# Changes to a minibinder against a DUF3775 domain

The target was a DUF3775 domain-containing protein from Rhodobacterales.

Target sequence: MLDISLAKIVRVIALAREYGSDGVSTRRYISELNEDEQSSLVALMWVGRGSYAPDDIEEARRLAVAEHTAPTETYLGGEPQLADMLEDGLDAMEINVADAEDHLRERP

Starting binder sequence: SEEVERLLRIAERRISIAKFLIKESKENSEEFEEELEKLIQLYINIEQEYEDGGDPEEIIVQLITLLRRRRDLMFAILQSQ

Backbone model:
Amino acid sequence: MLDISLAKIVRVIALAREYGSDGVSTRRYISELNEDEQSSLVALMWVGRGSYAPDDIEEARRLAVAEHTAPTETYLGGEPQLADMLEDGLDAMEINVADAEDHLRERP
Amino acid sequence: SEEVERLLRIAERRISIAKFLIKESKENSEEFEEELEKLIQLYINIEQEYEDGGDPEEIIVQLITLLRRRRDLMFAILQSQ
């Protein structure tokens, strides 16, 4: 179970994509999240990267806490594909961002 | 064209993210909603042109232009928050 709201996940995705994973705005936002939210982002990124299955998300989050050795914003900022990995993680967890995207794709 | 279809999927996802963030805003975002609606209409028109057998290279240029315009909207959204 992730301990971070979808709204915050989407904001990290947007910041990482537009300003870069290591951009000032991206790092600042991640640094202001609490420990549970930060470990949830790491776990979601690991699922999106393919390191963990979606069913193993709680184990991934526990390991993100246990193996935490650098600030989370520095760790996540070092991944240039962060936005894509978080989106892939949401897809793997079957978390839908918006219905409008599906409607835009549905053409006769 | 495989490249056109890939760009269409990317554009759709990028527009969906912008829409999500606009809806999550507590502040009035009429300007953002108007630009978003123009982007959605542009996407639909590009997809229709592709289905009608339009030139894939011209469609790719249009999709890249749409994605740049969507990025400008996203910058504005993120700076407003």

All structures and binding effects described here were computed, not measured.

## K19Q

Binder K19, in helix 1, rested against target A100. The mutant was predicted to bind far worse than the starting design, which remained the reference. No reliable bound arrangement emerged. Glutamine is shorter and uncharged, so lysine's reach or charge may have mattered.

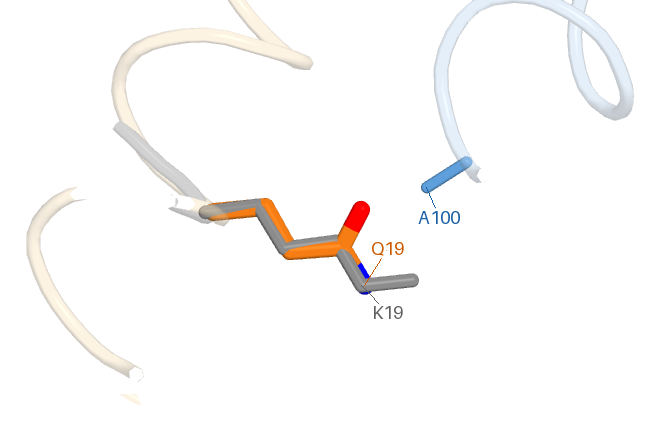
K19Q overlaid on the earlier pose near target A100, with the old side chain gray, the new one orange and target residues blue. Throughout, dashed lines are the polar contacts of just the one model drawn; the discussion ignores those that don't recur across predictions.

## I44F+Q79E+Q81S

Binder I44, in helix 2, lay against target L104 and R107. Q79, in helix 3, grazed target Y19, and the terminal Q81 packed against and hydrogen-bonded to target R11. The predicted consequence was stronger binding, and this mutant became the reference.

F44 met target L104 and R105, E79 hydrogen-bonded to target Y19, and S81 kept the bond to R11. Elsewhere, binder L21 gained contact with R11, binder E12 no longer sat near the like-charged target E101, and binder R71 lost a backbone hydrogen bond to target E18. The larger aromatic surface, new hydrogen bond and reduced repulsion could each have helped, but none was isolated.

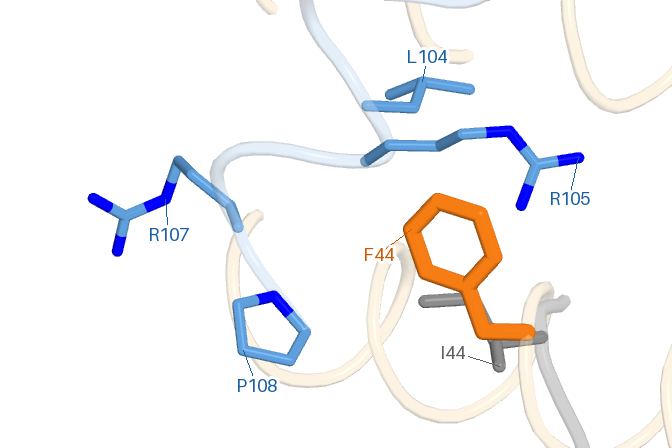
I44F with target L104, R105, R107 and P108.

## S16Y

Binder S16, in helix 1, only brushed target V97, A100 and L104. According to the structural model, tyrosine decreased binding, so it was not kept. Y16 contacted target A98 and L104 and hydrogen-bonded to the L104 backbone. Despite these additions, its bulk may have hindered the close approach that serine allowed.

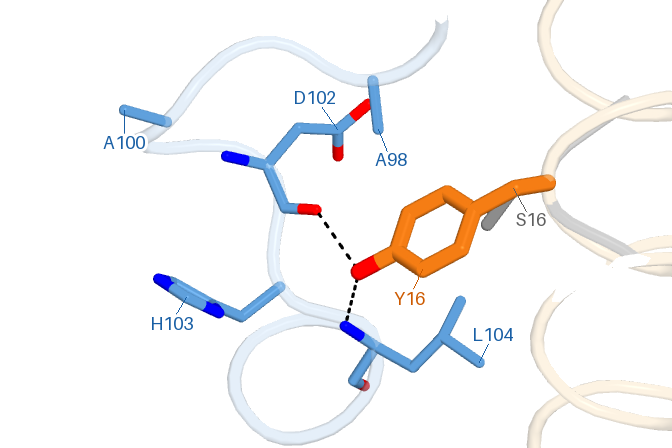
S16Y with target A98, A100, H103 and L104.

## L21E

Binder L21, in helix 1, packed against target V10 and R11. L21E greatly weakened predicted binding and was dropped. The model found no dependable pose. Although glutamate might pair with arginine, this site probably needed a nonpolar side chain against the valine and the arginine's hydrocarbon stem.

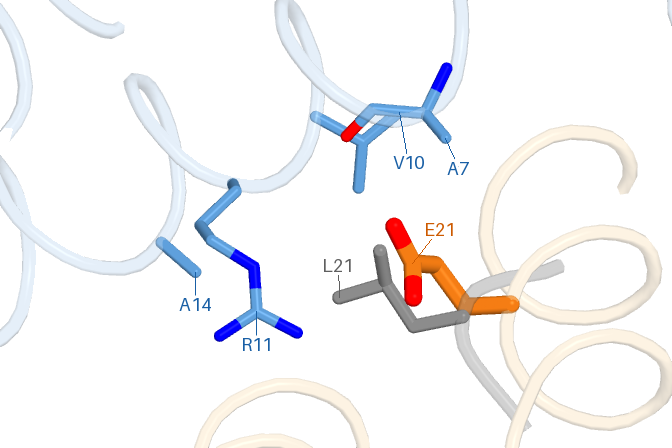
L21E with target A7, V10, R11 and A14.

## L78T

Binder L78, in helix 3, nestled among target A14, L15, E18 and Y19. Predicted binding went down sharply, and the reference stood.

T78 merely grazed target R17, and the binder shifted. Its helix 1 gained contacts with target D88, L90 and D91, while binder F20 left target L6. Threonine was probably too short and polar to fill leucine's place.

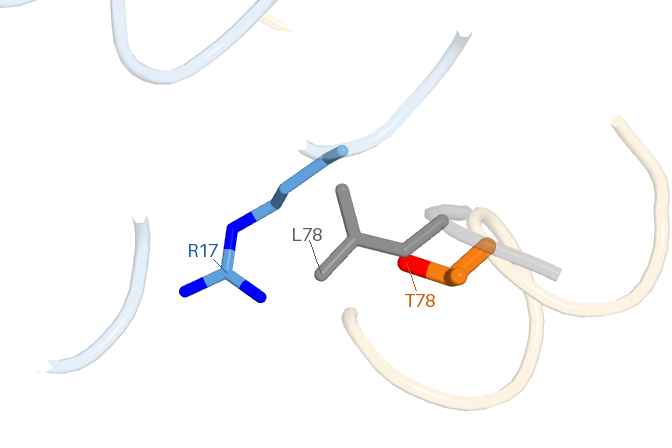
L78T near target R17, with the old binder overlaid on the new pose.

## K19H+L21Q+L78D

In the reference, binder K19 touched target H103, L21 covered target V10 and R11, and L78 sat among target A14, L15, E18 and Y19. This mutant was expected to bind far worse and was set aside. No convincing complex formed in the model. Making both leucines polar plausibly removed important hydrophobic packing, though the individual changes could not be separated.

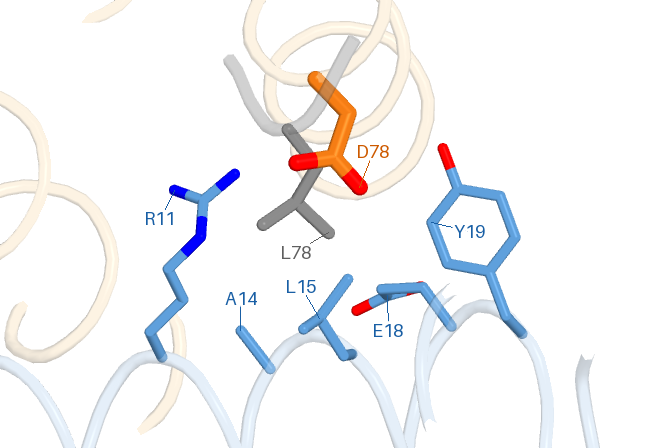
L78D overlaid on the earlier pose with target R11, A14, L15, E18 and Y19.

## R71K

Binder R71, in helix 3, made only marginal contact with target E18 in the reference. The computed consequence of R71K was strengthened binding, and the change was carried into a new reference. K71 formed a salt bridge with E18. Both side chains are positive, so the gain probably came from lysine placing its charge better.

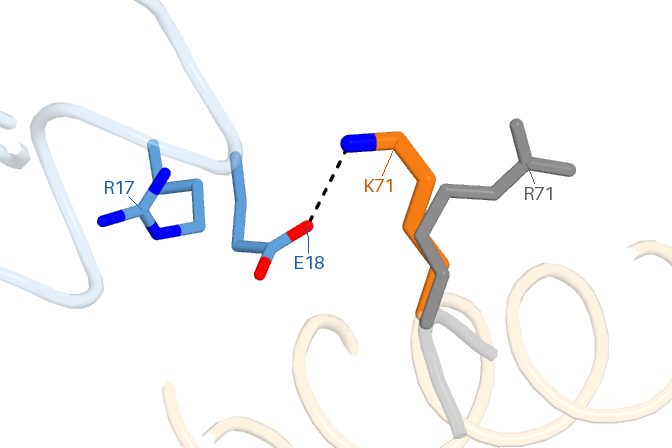
R71K with target R17 and E18.

## S16Y on the R71K reference

Binder S16 still lay lightly against target V97, A100 and L104. The model indicated that tyrosine decreased binding here too, and serine stayed. Y16 now leaned on target V97 and A98, and binder E47 gained a salt bridge to target R105. Different contacts with the same outcome suggested that the ring was hard to accommodate.

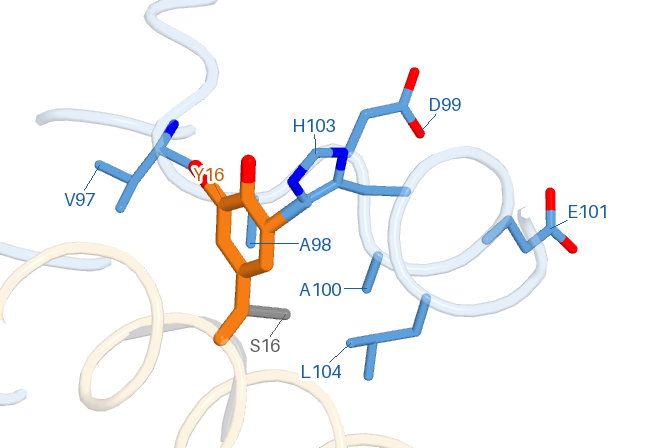
S16Y with target V97, A98, A100 and L104.

## E12A

Binder E12, in helix 1, packed against target L104. E12A weakened predicted binding severely and was discarded. The binder had no well-defined placement. Alanine may have been too short to cover L104, although the loss of charge could also have contributed.

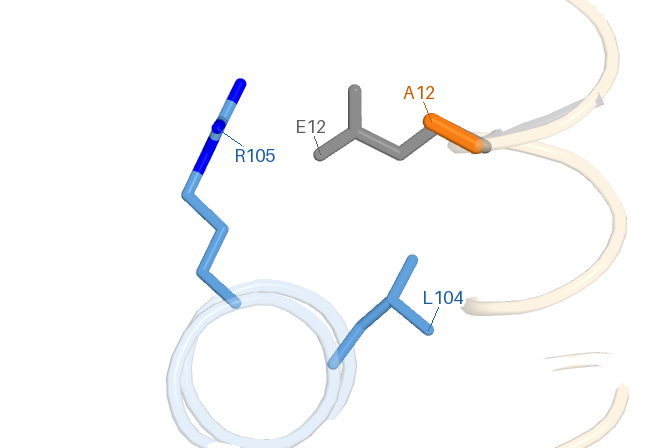
E12A overlaid on the earlier pose with target L104 and R105.

## S16Y+E37Q+M74T

Binder S16 skimmed target V97, A100 and L104, E37 in helix 2 brushed target H103, and M74 in helix 3 lay on target A14 and E18. Modelled binding went down steeply, leaving the reference unchanged. No trustworthy pose was found. S16Y had already been unfavorable alone, and threonine may have lost methionine's packing, but M74T was never tested separately.

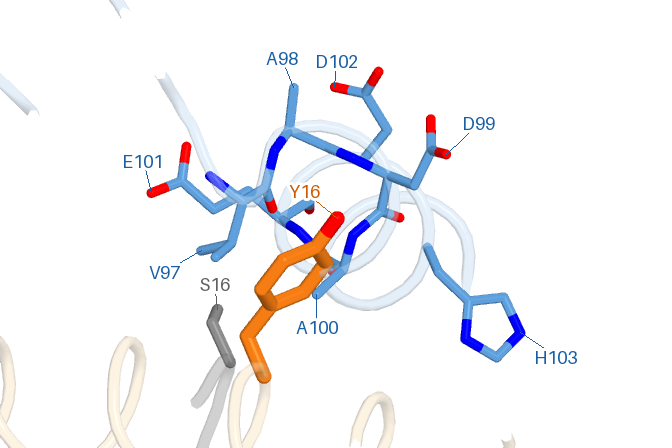
S16Y overlaid on the earlier pose with target residues V97 through H103.

## S29V

Binder S29, in helix 2, had no persistent contact with the target. The mutant was predicted to bind far worse and was not retained. It gave no reliable pose, which the contacts did not explain. Valine, branched close to the backbone, might have disturbed the binder's own fold.

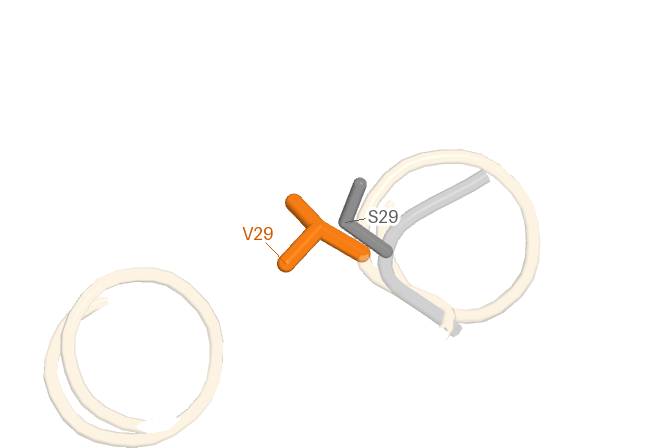
S29V overlaid on the earlier pose, with no target residue close enough to draw.

## E37Q

Binder E37 lay just within reach of target H103. The predicted consequence was roughly preserved binding, and the reference kept glutamate. Q37 made no lasting target contact, suggesting that neither the negative charge nor the light touch on H103 was essential.

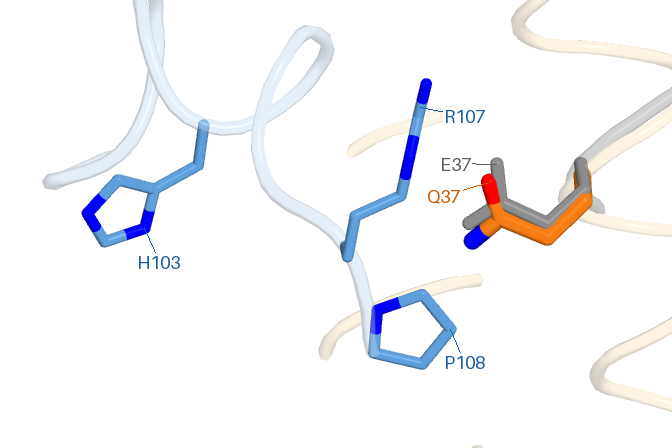
E37Q with target H103, R107 and P108.

## L21P

Binder L21 sat against target V10 and R11. According to the model, L21P greatly decreased binding, so leucine stayed. No credible complex emerged. Like glutamate, proline presumably gave up leucine's packing, and its missing backbone NH could also have disrupted helix 1.

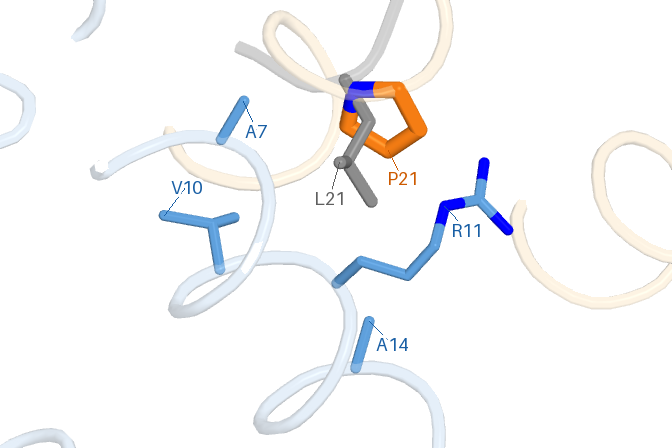
L21P overlaid on the earlier pose with target A7, V10, R11 and A14.

## R13K+I15L+F20I

In binder helix 1, R13 formed salt bridges with target E87 and D91, I15 grazed target L104, and F20 packed on target L6, A7, V10 and V97. Together the changes weakened computed binding drastically and were dropped. The pose was left uncertain. Isoleucine may have underfilled the aromatic site, or lysine may have failed to span the acidic residues, but no single cause was established.

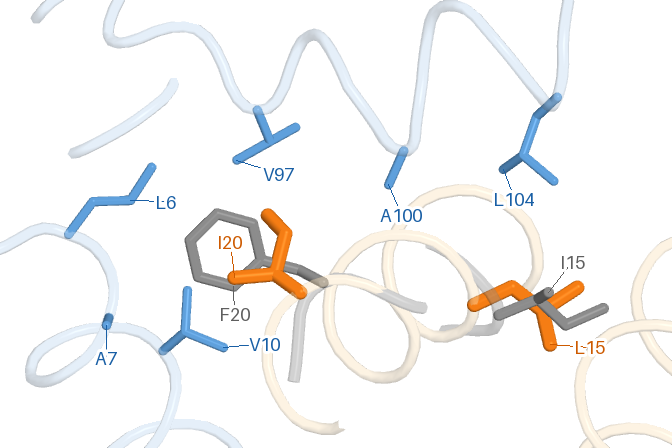
F20I and I15L with target L6, A7, V10, V97, A100 and L104.

## R70F

Binder R70, in helix 3, formed a salt bridge with target E18. Predicted binding fell a long way, and arginine was retained. The model could not place the mutant with confidence. Phenylalanine cannot pair with a carboxylate, and the neighboring K71 apparently did not compensate.

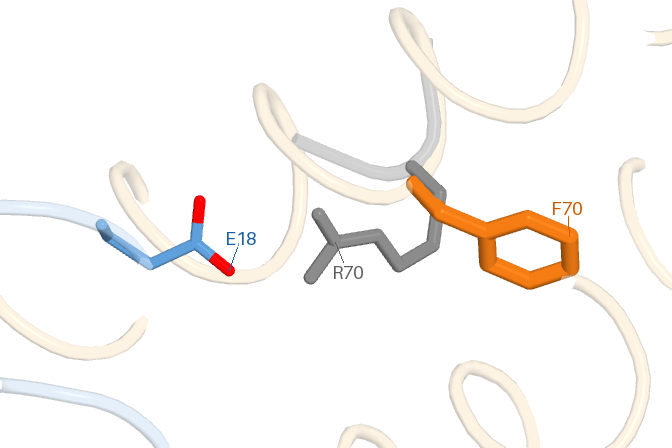
R70F overlaid on the earlier pose with target E18.

## E37R

Binder E37 made only glancing contact with target H103. This mutant was expected to bind far worse, and the reference stood. R37 found no stable partner on the target, while binder E47 gained a salt bridge to target R105. These contacts did not explain the loss. Since glutamine was tolerated, arginine's size or its positive charge near target R107 may have been responsible.

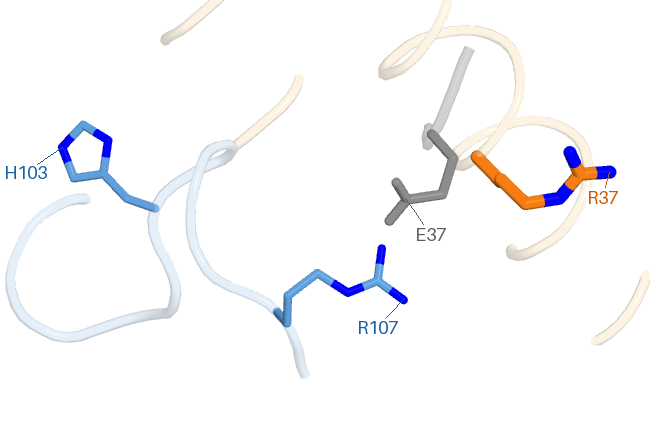
E37R with target H103 and R107.

## S16Y+K19Q+F20I

Binder S16 brushed target V97, A100 and L104. K19 packed on target A100 and H103 and hydrogen-bonded to the H103 backbone, while F20 covered target L6, A7, V10 and V97. The predicted consequence was much weaker binding, and the changes were not kept.

The binder shifted: Y16 met target V97 and E101, Q19 only grazed target H103 and L104, and I20 retained just target V10. Binder L21 lost V10, and new contacts, including a salt bridge from binder R9 to target E94, apparently did not compensate. S16Y and K19Q had each been unfavorable alone, so the share due to F20I remained unknown.

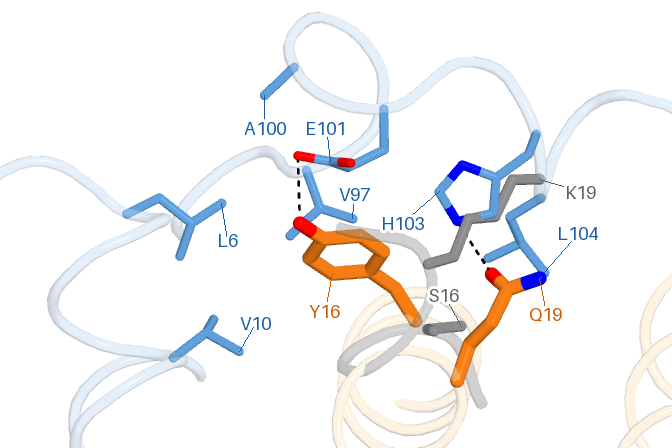
S16Y and K19Q with target V97, A100, E101, H103 and L104.

## The final design and what the predictions favored

The best design carried I44F+R71K+Q79E+Q81S. It had a confidently modelled interface and was predicted to bind better than the start.

Final binder sequence: SEEVERLLRIAERRISIAKFLIKESKENSEEFEEELEKLIQLYFNIEQEYEDGGDPEEIIVQLITLLRRRKDLMFAILESS

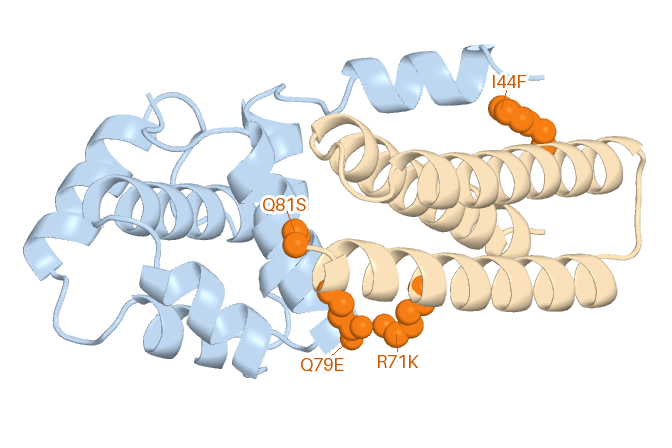
The final complex, with the target pale blue, the binder pale orange and side chains that differ from the start as orange spheres.

The predictions favored substantial hydrophobic side chains at binder L21, against target V10 and R11, and at L78, beside target A14, L15 and Y19. Binder F20 and M74 extended this packing, though they were changed only in combinations. Target E18 was best served by positive partners, with arginine at binder position 70 and lysine at 71. Binder R13 paired with target E87 and D91, but its importance was not isolated.

Around target A100, H103 and L104, the predictions favored keeping the long binder side chains E12 and K19 and the small S16. Binder F44 on target L104, E79 at target Y19 and S81 at target R11 were supported as a group.

Changes to avoid, on these predictions, included polar replacements for binder L21 or L78, proline at 21, tyrosine at 16 and an aromatic residue in place of R70. Even peripheral binder positions needed care: position 37 tolerated glutamine but not arginine, and valine was costly at 29. Extra contacts did not by themselves mean better predicted binding.